The starting design was a 91-residue helical minibinder, modelled with its first and third helices against a polymerase nucleotidyl transferase domain-containing protein from Flavobacterium.

Target: MEVNIINEIKTIAERYCDHSFFVFGSYITNGKTYGDIDILIIYKTIDHIEQIRRDFQKINSYEIFHLMFLSYEEEEEIKFIKKVEAVDISGNWQL

Starting binder: MEPELERELRKALSVAERKHRKFIEMAKEKGISVEEFYRQNGGVEASLASTIYGYFRDDLRDPRKRREILEFLERVGSEPARAVREYILRN

A model of the two together, with the target as the first chain:
Amino acid sequence: MEVNIINEIKTIAERYCDHSFFVFGSYITNGKTYGDIDILIIYKTIDHIEQIRRDFQKINSYEIFHLMFLSYEEEEEIKFIKKVEAVDISGNWQL
Amino acid sequence: MEPELERELRKALSVAERKHRKFIEMAKEKGISVEEFYRQNGGVEASLASTIYGYFRDDLRDPRKRREILEFLERVGSEPARAVREYILRN
Repeated sequence: MEVNIINEIKTIAERYCDHSFFVFGSYITNGKTYGDIDILIIYKTIDHIEQIRRDFQKINSYEIFHLMFLSYEEEEEIKFIKKVEAVDISGNWQL
Repeated sequence: MEPELERELRKALSVAERKHRKFIEMAKEKGISVEEFYRQNGGVEASLASTIYGYFRDDLRDPRKRREILEFLERVGSEPARAVREYILRN
């Protein structure tokens, strides 16, 4: 997998310190296949979603990012991270 | 369908319905339709259905579970259930 992609995602995540960014799905299991990269973003307020989408659109790569958004309360309710075995790439997950 | 999968589906749809209602309230506060709100915030609309798809992605790889999930969503018939069903059929 391209180290530059992971670093670019981490750079975006640093701009949103009260959000937590996770990767899951085929990116984790396959690693080498061009295709969609599944990103789960846990947010406190909904008003940053549009800016985050624009930041990901600026990444110059062949991969398509599928962005999924949950509030902290919604994650606590459905336990998305545990179900898909998502990997924390931001280091911001504290709850 | 396994009872645990049904419980997960009902919970996920409940979360999706609450998110959708919040978006309706936000659109009303802005004086626009919810359709216009989704158009202006495209990532928000796609996130709703794709998040549920992502949650069940491994289950959807099993042809039996995929069929059961699609039938369940059709039977429920709510707006979030229809959106998720359409997303699954496209992907």

Binder helix 1 ran past the target's acidic E74 and E77 toward its I46, while helix 3 covered a hydrophobic patch formed by target M68, L70, I78 and F80. All structures and binding outcomes here were computed, not measured. Edits always refer to the binder, and each mutant was made from, and compared with, the best design so far.

The first mutant combined E8->Y and M26->I. E8 had formed a salt bridge with target K83, and M26 had rested on target I46. Predicted binding deteriorated. I26 kept its contact, but Y8 only grazed target I78, so the lost charge pair may have been the cost.

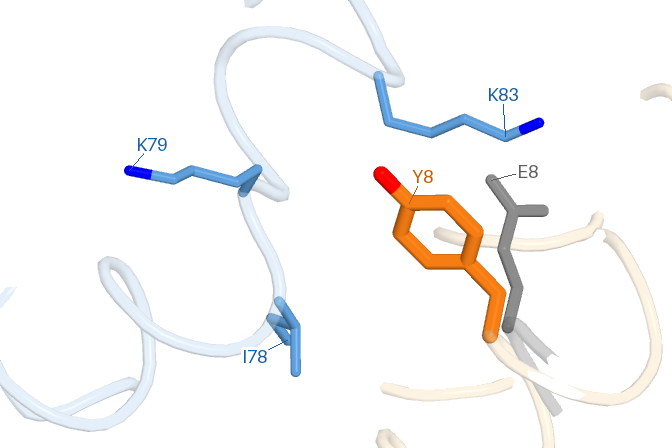
E8->Y near target I78, K79 and K83, with the old side chain gray, the new one orange and target residues blue. Only one of the repeated predictions is pictured each time, with dashes for its possible hydrogen bonds; the description keeps to bonds found in a majority of the models.

R18->K came with G43->A. R18 had paired with target E77, and G43, in a loop, had brushed target R53. Predicted affinity was maintained, and the starting design stayed. A43 made no steady contact, while K18 kept the salt bridge, suggesting that either positive side chain could serve.

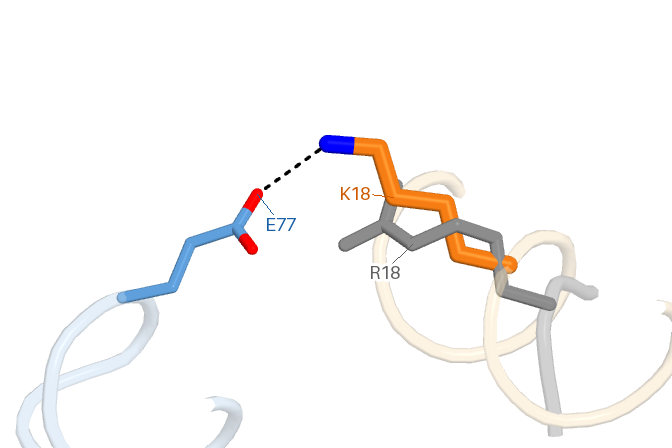
R18->K beside target E77.

R18->Y and K19->Y replaced the salt-bridge partners of target E77 and E74, respectively; K19 had also hydrogen-bonded to target Y43. The computed verdict was severe impairment. The binder could not be placed reliably, plausibly because two bulky, neutral rings were a poor match for this acidic stretch.

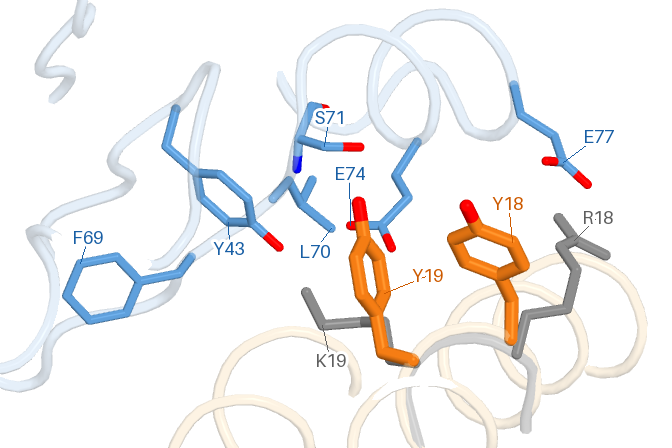
R18->Y and K19->Y laid onto the earlier design's pose, near target Y43, E74 and E77.

M26->I was next paired with Y55->R. M26 had touched target I46, while Y55 had lain against target I78, F80 and K83 and hydrogen-bonded to the backbone of that isoleucine. The prediction flagged this mutant as probably far looser. No dependable pose emerged. Arginine would put a charge among hydrophobic groups and beside a lysine, a likely mismatch.

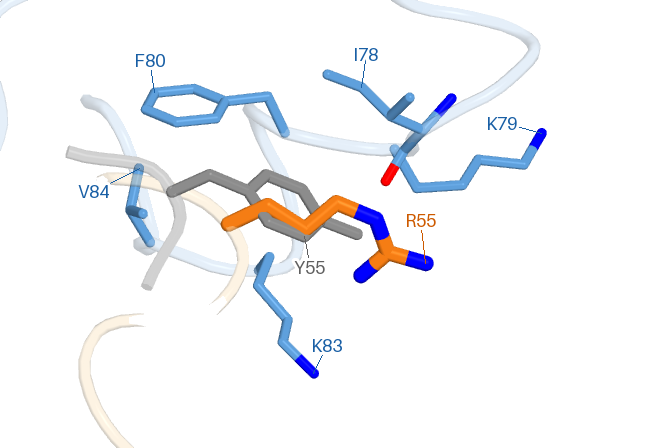
Y55->R with target I78, F80 and K83.

K19->R and Y55->I changed the lysine at target Y43 and E74 and the ring at target I78, F80 and K83. Modelled binding worsened. R19 kept the salt bridge but hydrogen-bonded to the target's F69 backbone instead of its Y43. I55 kept the packing without the backbone hydrogen bond. Either altered bond could have mattered.

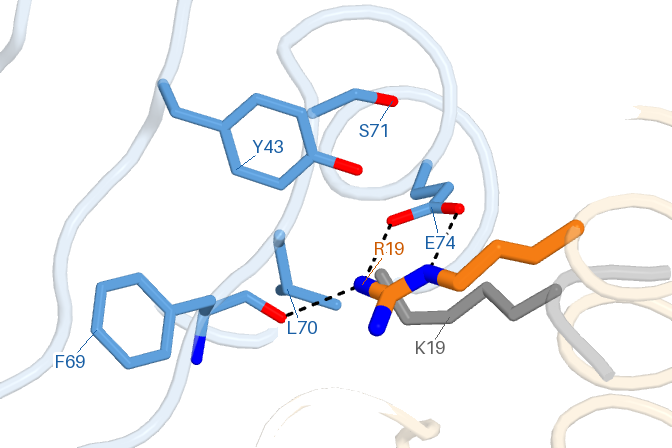
K19->R with target Y43, F69 and E74.

Y55->A removed the same ring, and Y87->M changed a helix 5 residue that had skimmed target H66. Expected affinity decreased relative to the starting design. A55 still met target F80 and K83 but lost both the packing and the hydrogen bond at target I78, the likelier source of the decline.

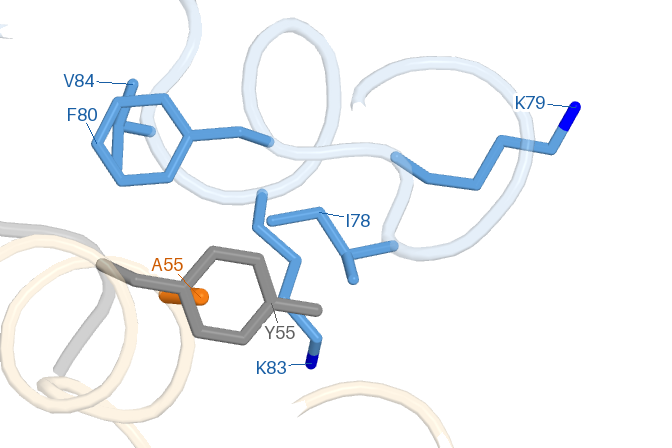
Y55->A with target I78, F80 and K83.

A12->N was introduced with T51->V. A12 had lacked a steady contact, whereas T51 had sat on target M68, L70 and F80. The predicted verdict was improvement, and both edits were carried forward. V51 kept the same neighbours, and binder N12 and V15 now packed against target I78. Replacing threonine's hydroxyl with a methyl probably suited the nonpolar patch, although neither edit was tested alone.

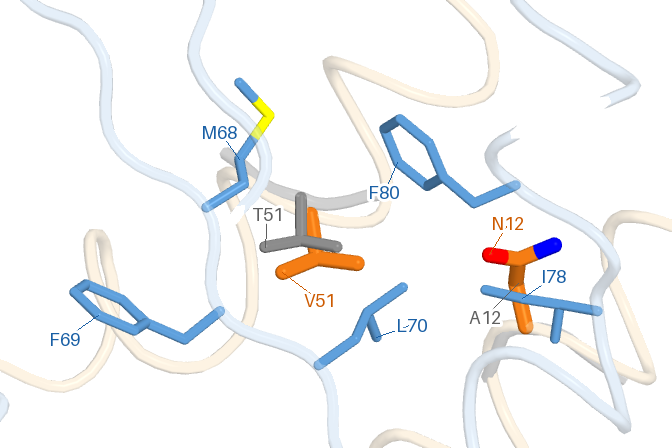
T51->V and A12->N with target M68, L70, I78 and F80.

A46->F and V51->I enlarged two helix 3 residues, the first marginally touching target R53 and L67, the second on the hydrophobic patch. In predicted binding, the mutant was probably indistinguishable from the best design so far, and it was not kept. F46 reached target I46 and F69, and I51 held valine's contacts, so the extra bulk apparently bought nothing overall.

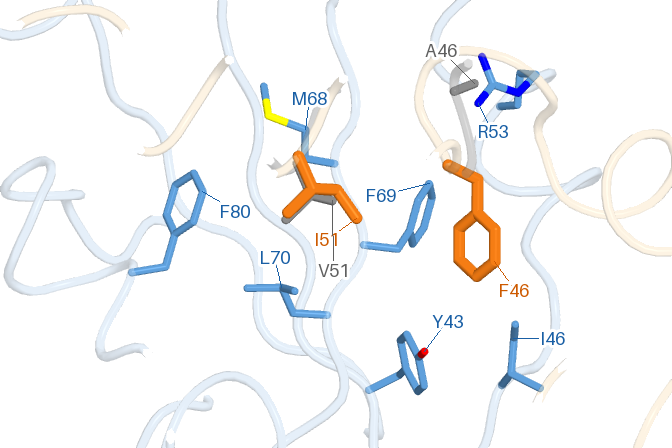
V51->I and A46->F with target I46, M68, F69, L70 and F80.

K11->N accompanied D59->W. K11 had by now settled against target I78, and D59 had paired with target K83. Predicted binding deteriorated sharply. N11 made only glancing contacts, W59 made no steady ones, and binder V51 came off the hydrophobic patch. Losing these flanking contacts may have unseated the centre.

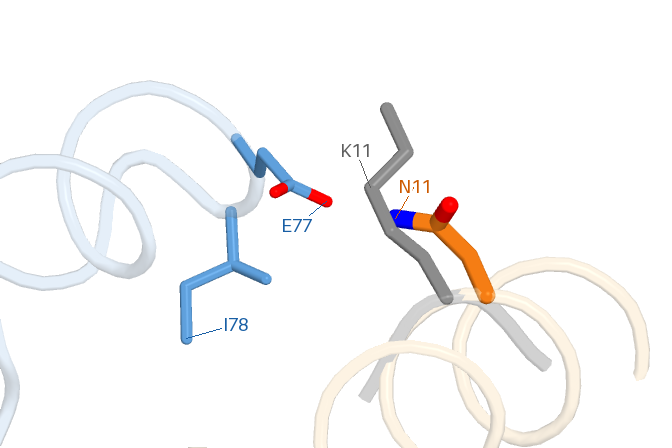
K11->N beside target E77 and I78.

K19->L was combined with Q40->E. K19 had engaged the target's Y43, E74 and F69 backbone, while Q40, on helix 2, had grazed target E50. Computed affinity decreased. L19 hardly reached its neighbours, which fits leucine's inability to make lysine's polar bonds. Binder K22 took up target Y43 and E74, and E40 made a backbone hydrogen bond to target R53, seemingly without compensating.

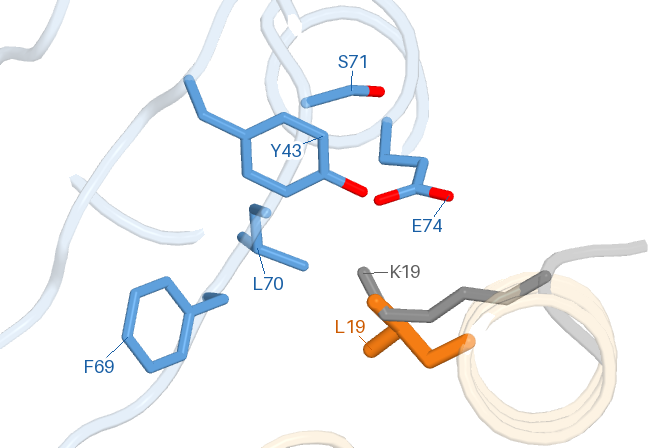
K19->L with target Y43, F69 and E74.

K19->Y altered that same polar network, alongside Y87->I at a position then lacking steady contact. The modelled verdict was heavy impairment. Y19 merely leaned on target E74, I87 stayed clear of the target, and binder Y55 lost its hydrogen bond. A ring in place of lysine may have both removed the charge pair and disturbed the neighbouring helix's fit.

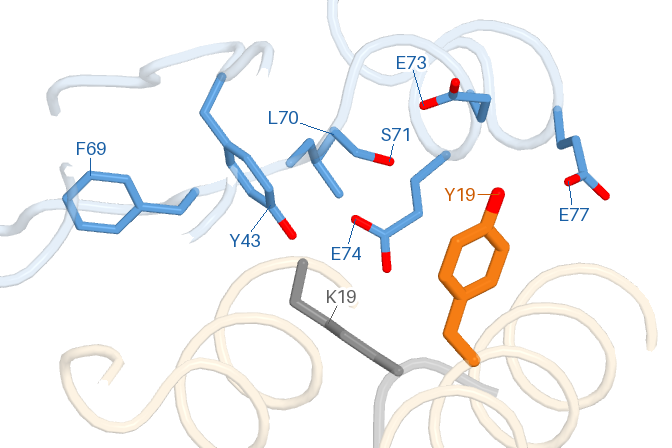
K19->Y with target Y43, E74 and E77.

K19->M and Q40->H again changed the lysine at target Y43, F69 and E74 and the glutamine near target E50. The mutant was flagged as probably much looser in the prediction. M19 and H40 made only faint contacts, the binder shifted, and its V51 left target L70 and F80. Lysine's length without its charged tip appeared insufficient, though histidine may have contributed.

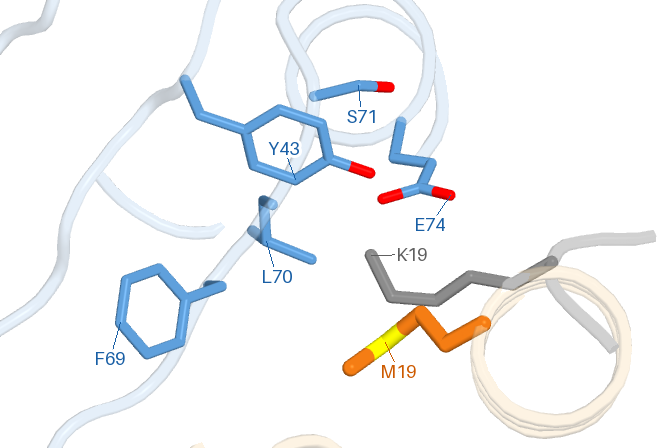
K19->M with target Y43, F69, L70 and E74.

N12->F came with S50->A. N12 had rested against target I78, and S50 had brushed target L67 and M68. Expected binding deteriorated greatly. A50 had no steady partner. F12 still touched target I78, but binder K11 lost its packing there and binder Y55 its hydrogen bond, suggesting that the large ring crowded them.

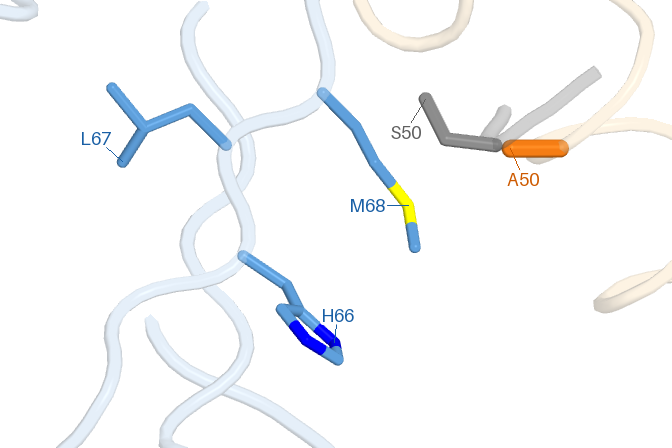
S50->A beside target H66, L67 and M68.

Y55->M replaced the ring on target I78, F80 and K83, while R61->N changed a residue with no lasting contact. Predicted affinity fell below that of the best design so far. N61 remained unengaged. M55 preserved the packing but not the hydrogen bond, and binder R57 lost its salt bridge to target D38. As with isoleucine, hydrophobic contact alone seemed not to replace tyrosine.

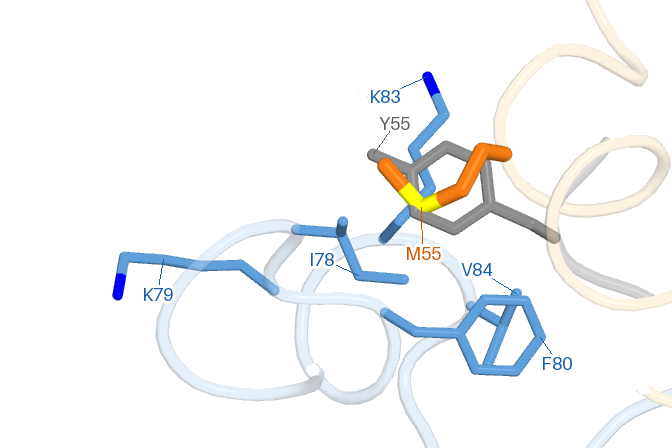
Y55->M with target I78, F80 and K83.

Q40->E was paired with R57->K. Q40 had lightly touched target E50, and R57 had formed the salt bridge with target D38. The computed verdict was no change, and neither edit was kept. Both contacts persisted, suggesting that position 57 needed a positive charge more than arginine's particular shape.

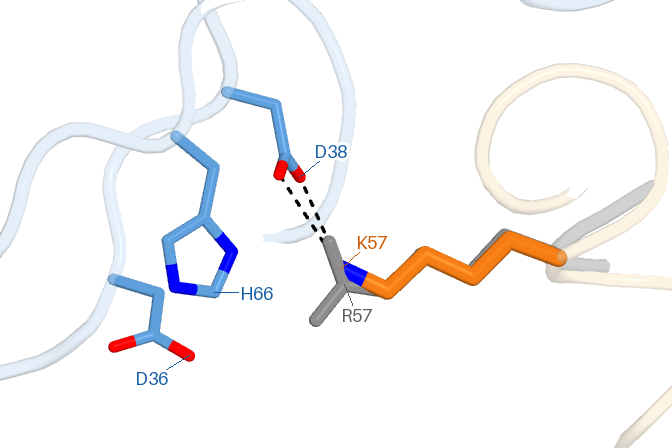
R57->K with target D36, D38 and H66.

V15->L and R18->Y lay a turn apart on helix 1. V15 had nestled among target E74, E77 and I78, and R18 had paired with target E77. Binding was predicted to be far looser. Both new side chains packed only against target E74, and binder K19 lost its bond to target Y43. Added bulk and the missing charge probably disturbed how the helix sat.

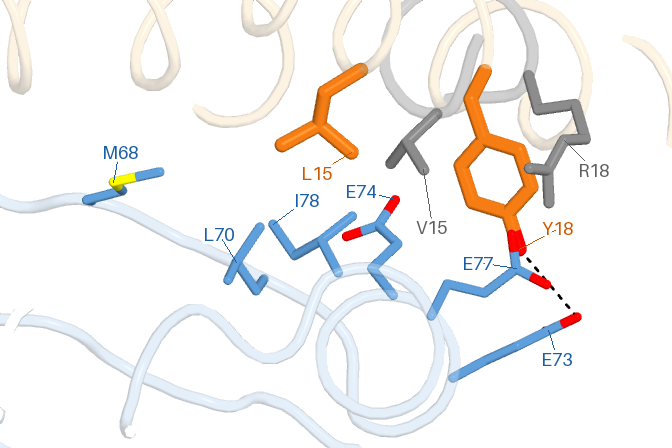
V15->L and R18->Y with target E74, E77 and I78.

V15->E changed the same valine, and G42->Y replaced a loop glycine that had skimmed target R53. Modelled binding deteriorated severely, with no trustworthy pose from which to read contacts. Glutamate may have been repelled by target E74 and E77, or the loop may have needed glycine's flexibility.

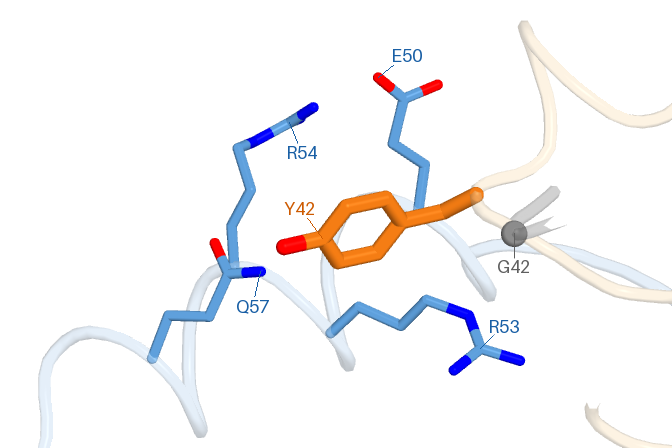
G42->Y laid onto the earlier design's pose, near target E50, R53, R54 and Q57.

A46->E and G54->N changed two small helix 3 residues. A46 had grazed target R53 and L67, and G54 had scarcely reached target F24, M68, F80 and V84. Predicted affinity increased, and both edits were carried forward. N54 packed against target F24 and F80, while E46 only brushed target H66. Binder G42 and V44 gained contacts, although binder E8 and D59 lost their salt bridges to target K83. Asparagine plausibly filled space left by glycine, but its effect was not isolated.

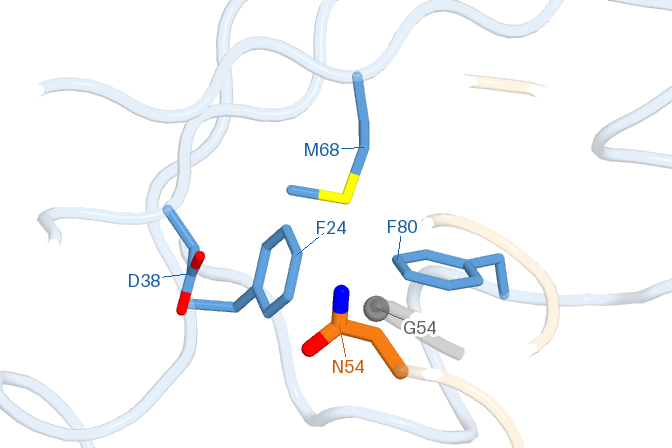
G54->N with target F24, D38, M68 and F80.

N12->L was combined with Y55->H. N12 by then only grazed target I78, while Y55 still bonded to that residue's backbone and lay against target I78, F80 and K83. The predicted verdict was strong impairment. L12 packed against target I78, but H55 kept only target F80 and K83. The shorter ring probably could not reach the backbone as tyrosine's hydroxyl had.

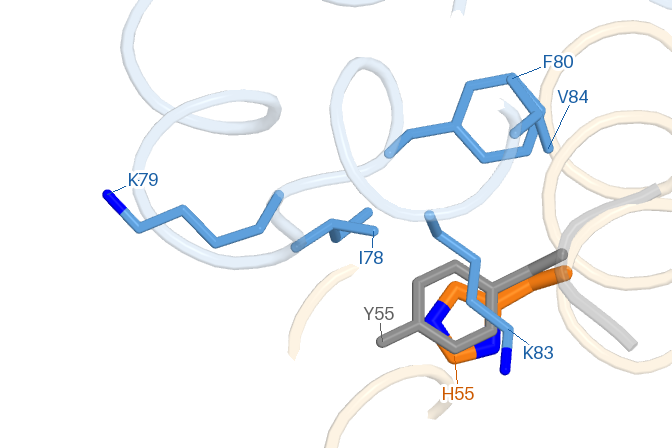
Y55->H with target I78, F80 and K83.

The best design overall carried A12->N, A46->E, T51->V and G54->N. It had a confidently modelled interface and was predicted to bind far better than the start.

Final binder: MEPELERELRKNLSVAERKHRKFIEMAKEKGISVEEFYRQNGGVEESLASVIYNYFRDDLRDPRKRREILEFLERVGSEPARAVREYILRN

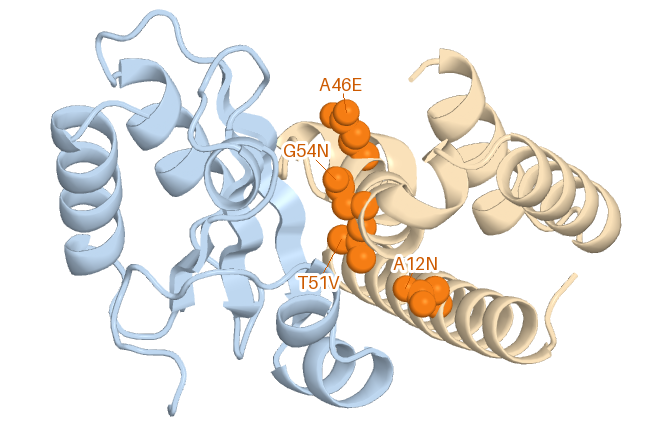
The whole final complex, with the target pale blue, the binder pale orange and side chains that differ from the start as orange spheres.

On binder helix 1, the predictions favored positive charge facing the target's acidic stretch: lysine at 19 for target E74, Y43 and the F69 backbone, and arginine or lysine at 18 for target E77. Beside them they favored a compact valine at 15. On helix 3, they favored valine or isoleucine at 51 over target M68, L70 and F80, asparagine at 54 against target F24 and F80, and arginine or lysine at 57 for target D38. Tyrosine at 55 was the only side chain tried there that supplied both packing and a hydrogen bond to the target's I78 backbone.

The predictions disfavored every mutant that replaced binder V15, K19 or Y55, removed the charge at 18, or put a large hydrophobic residue at 12. Because edits always came in pairs, the firmest lessons were those that recurred with different partners, namely keeping binder K19 and Y55.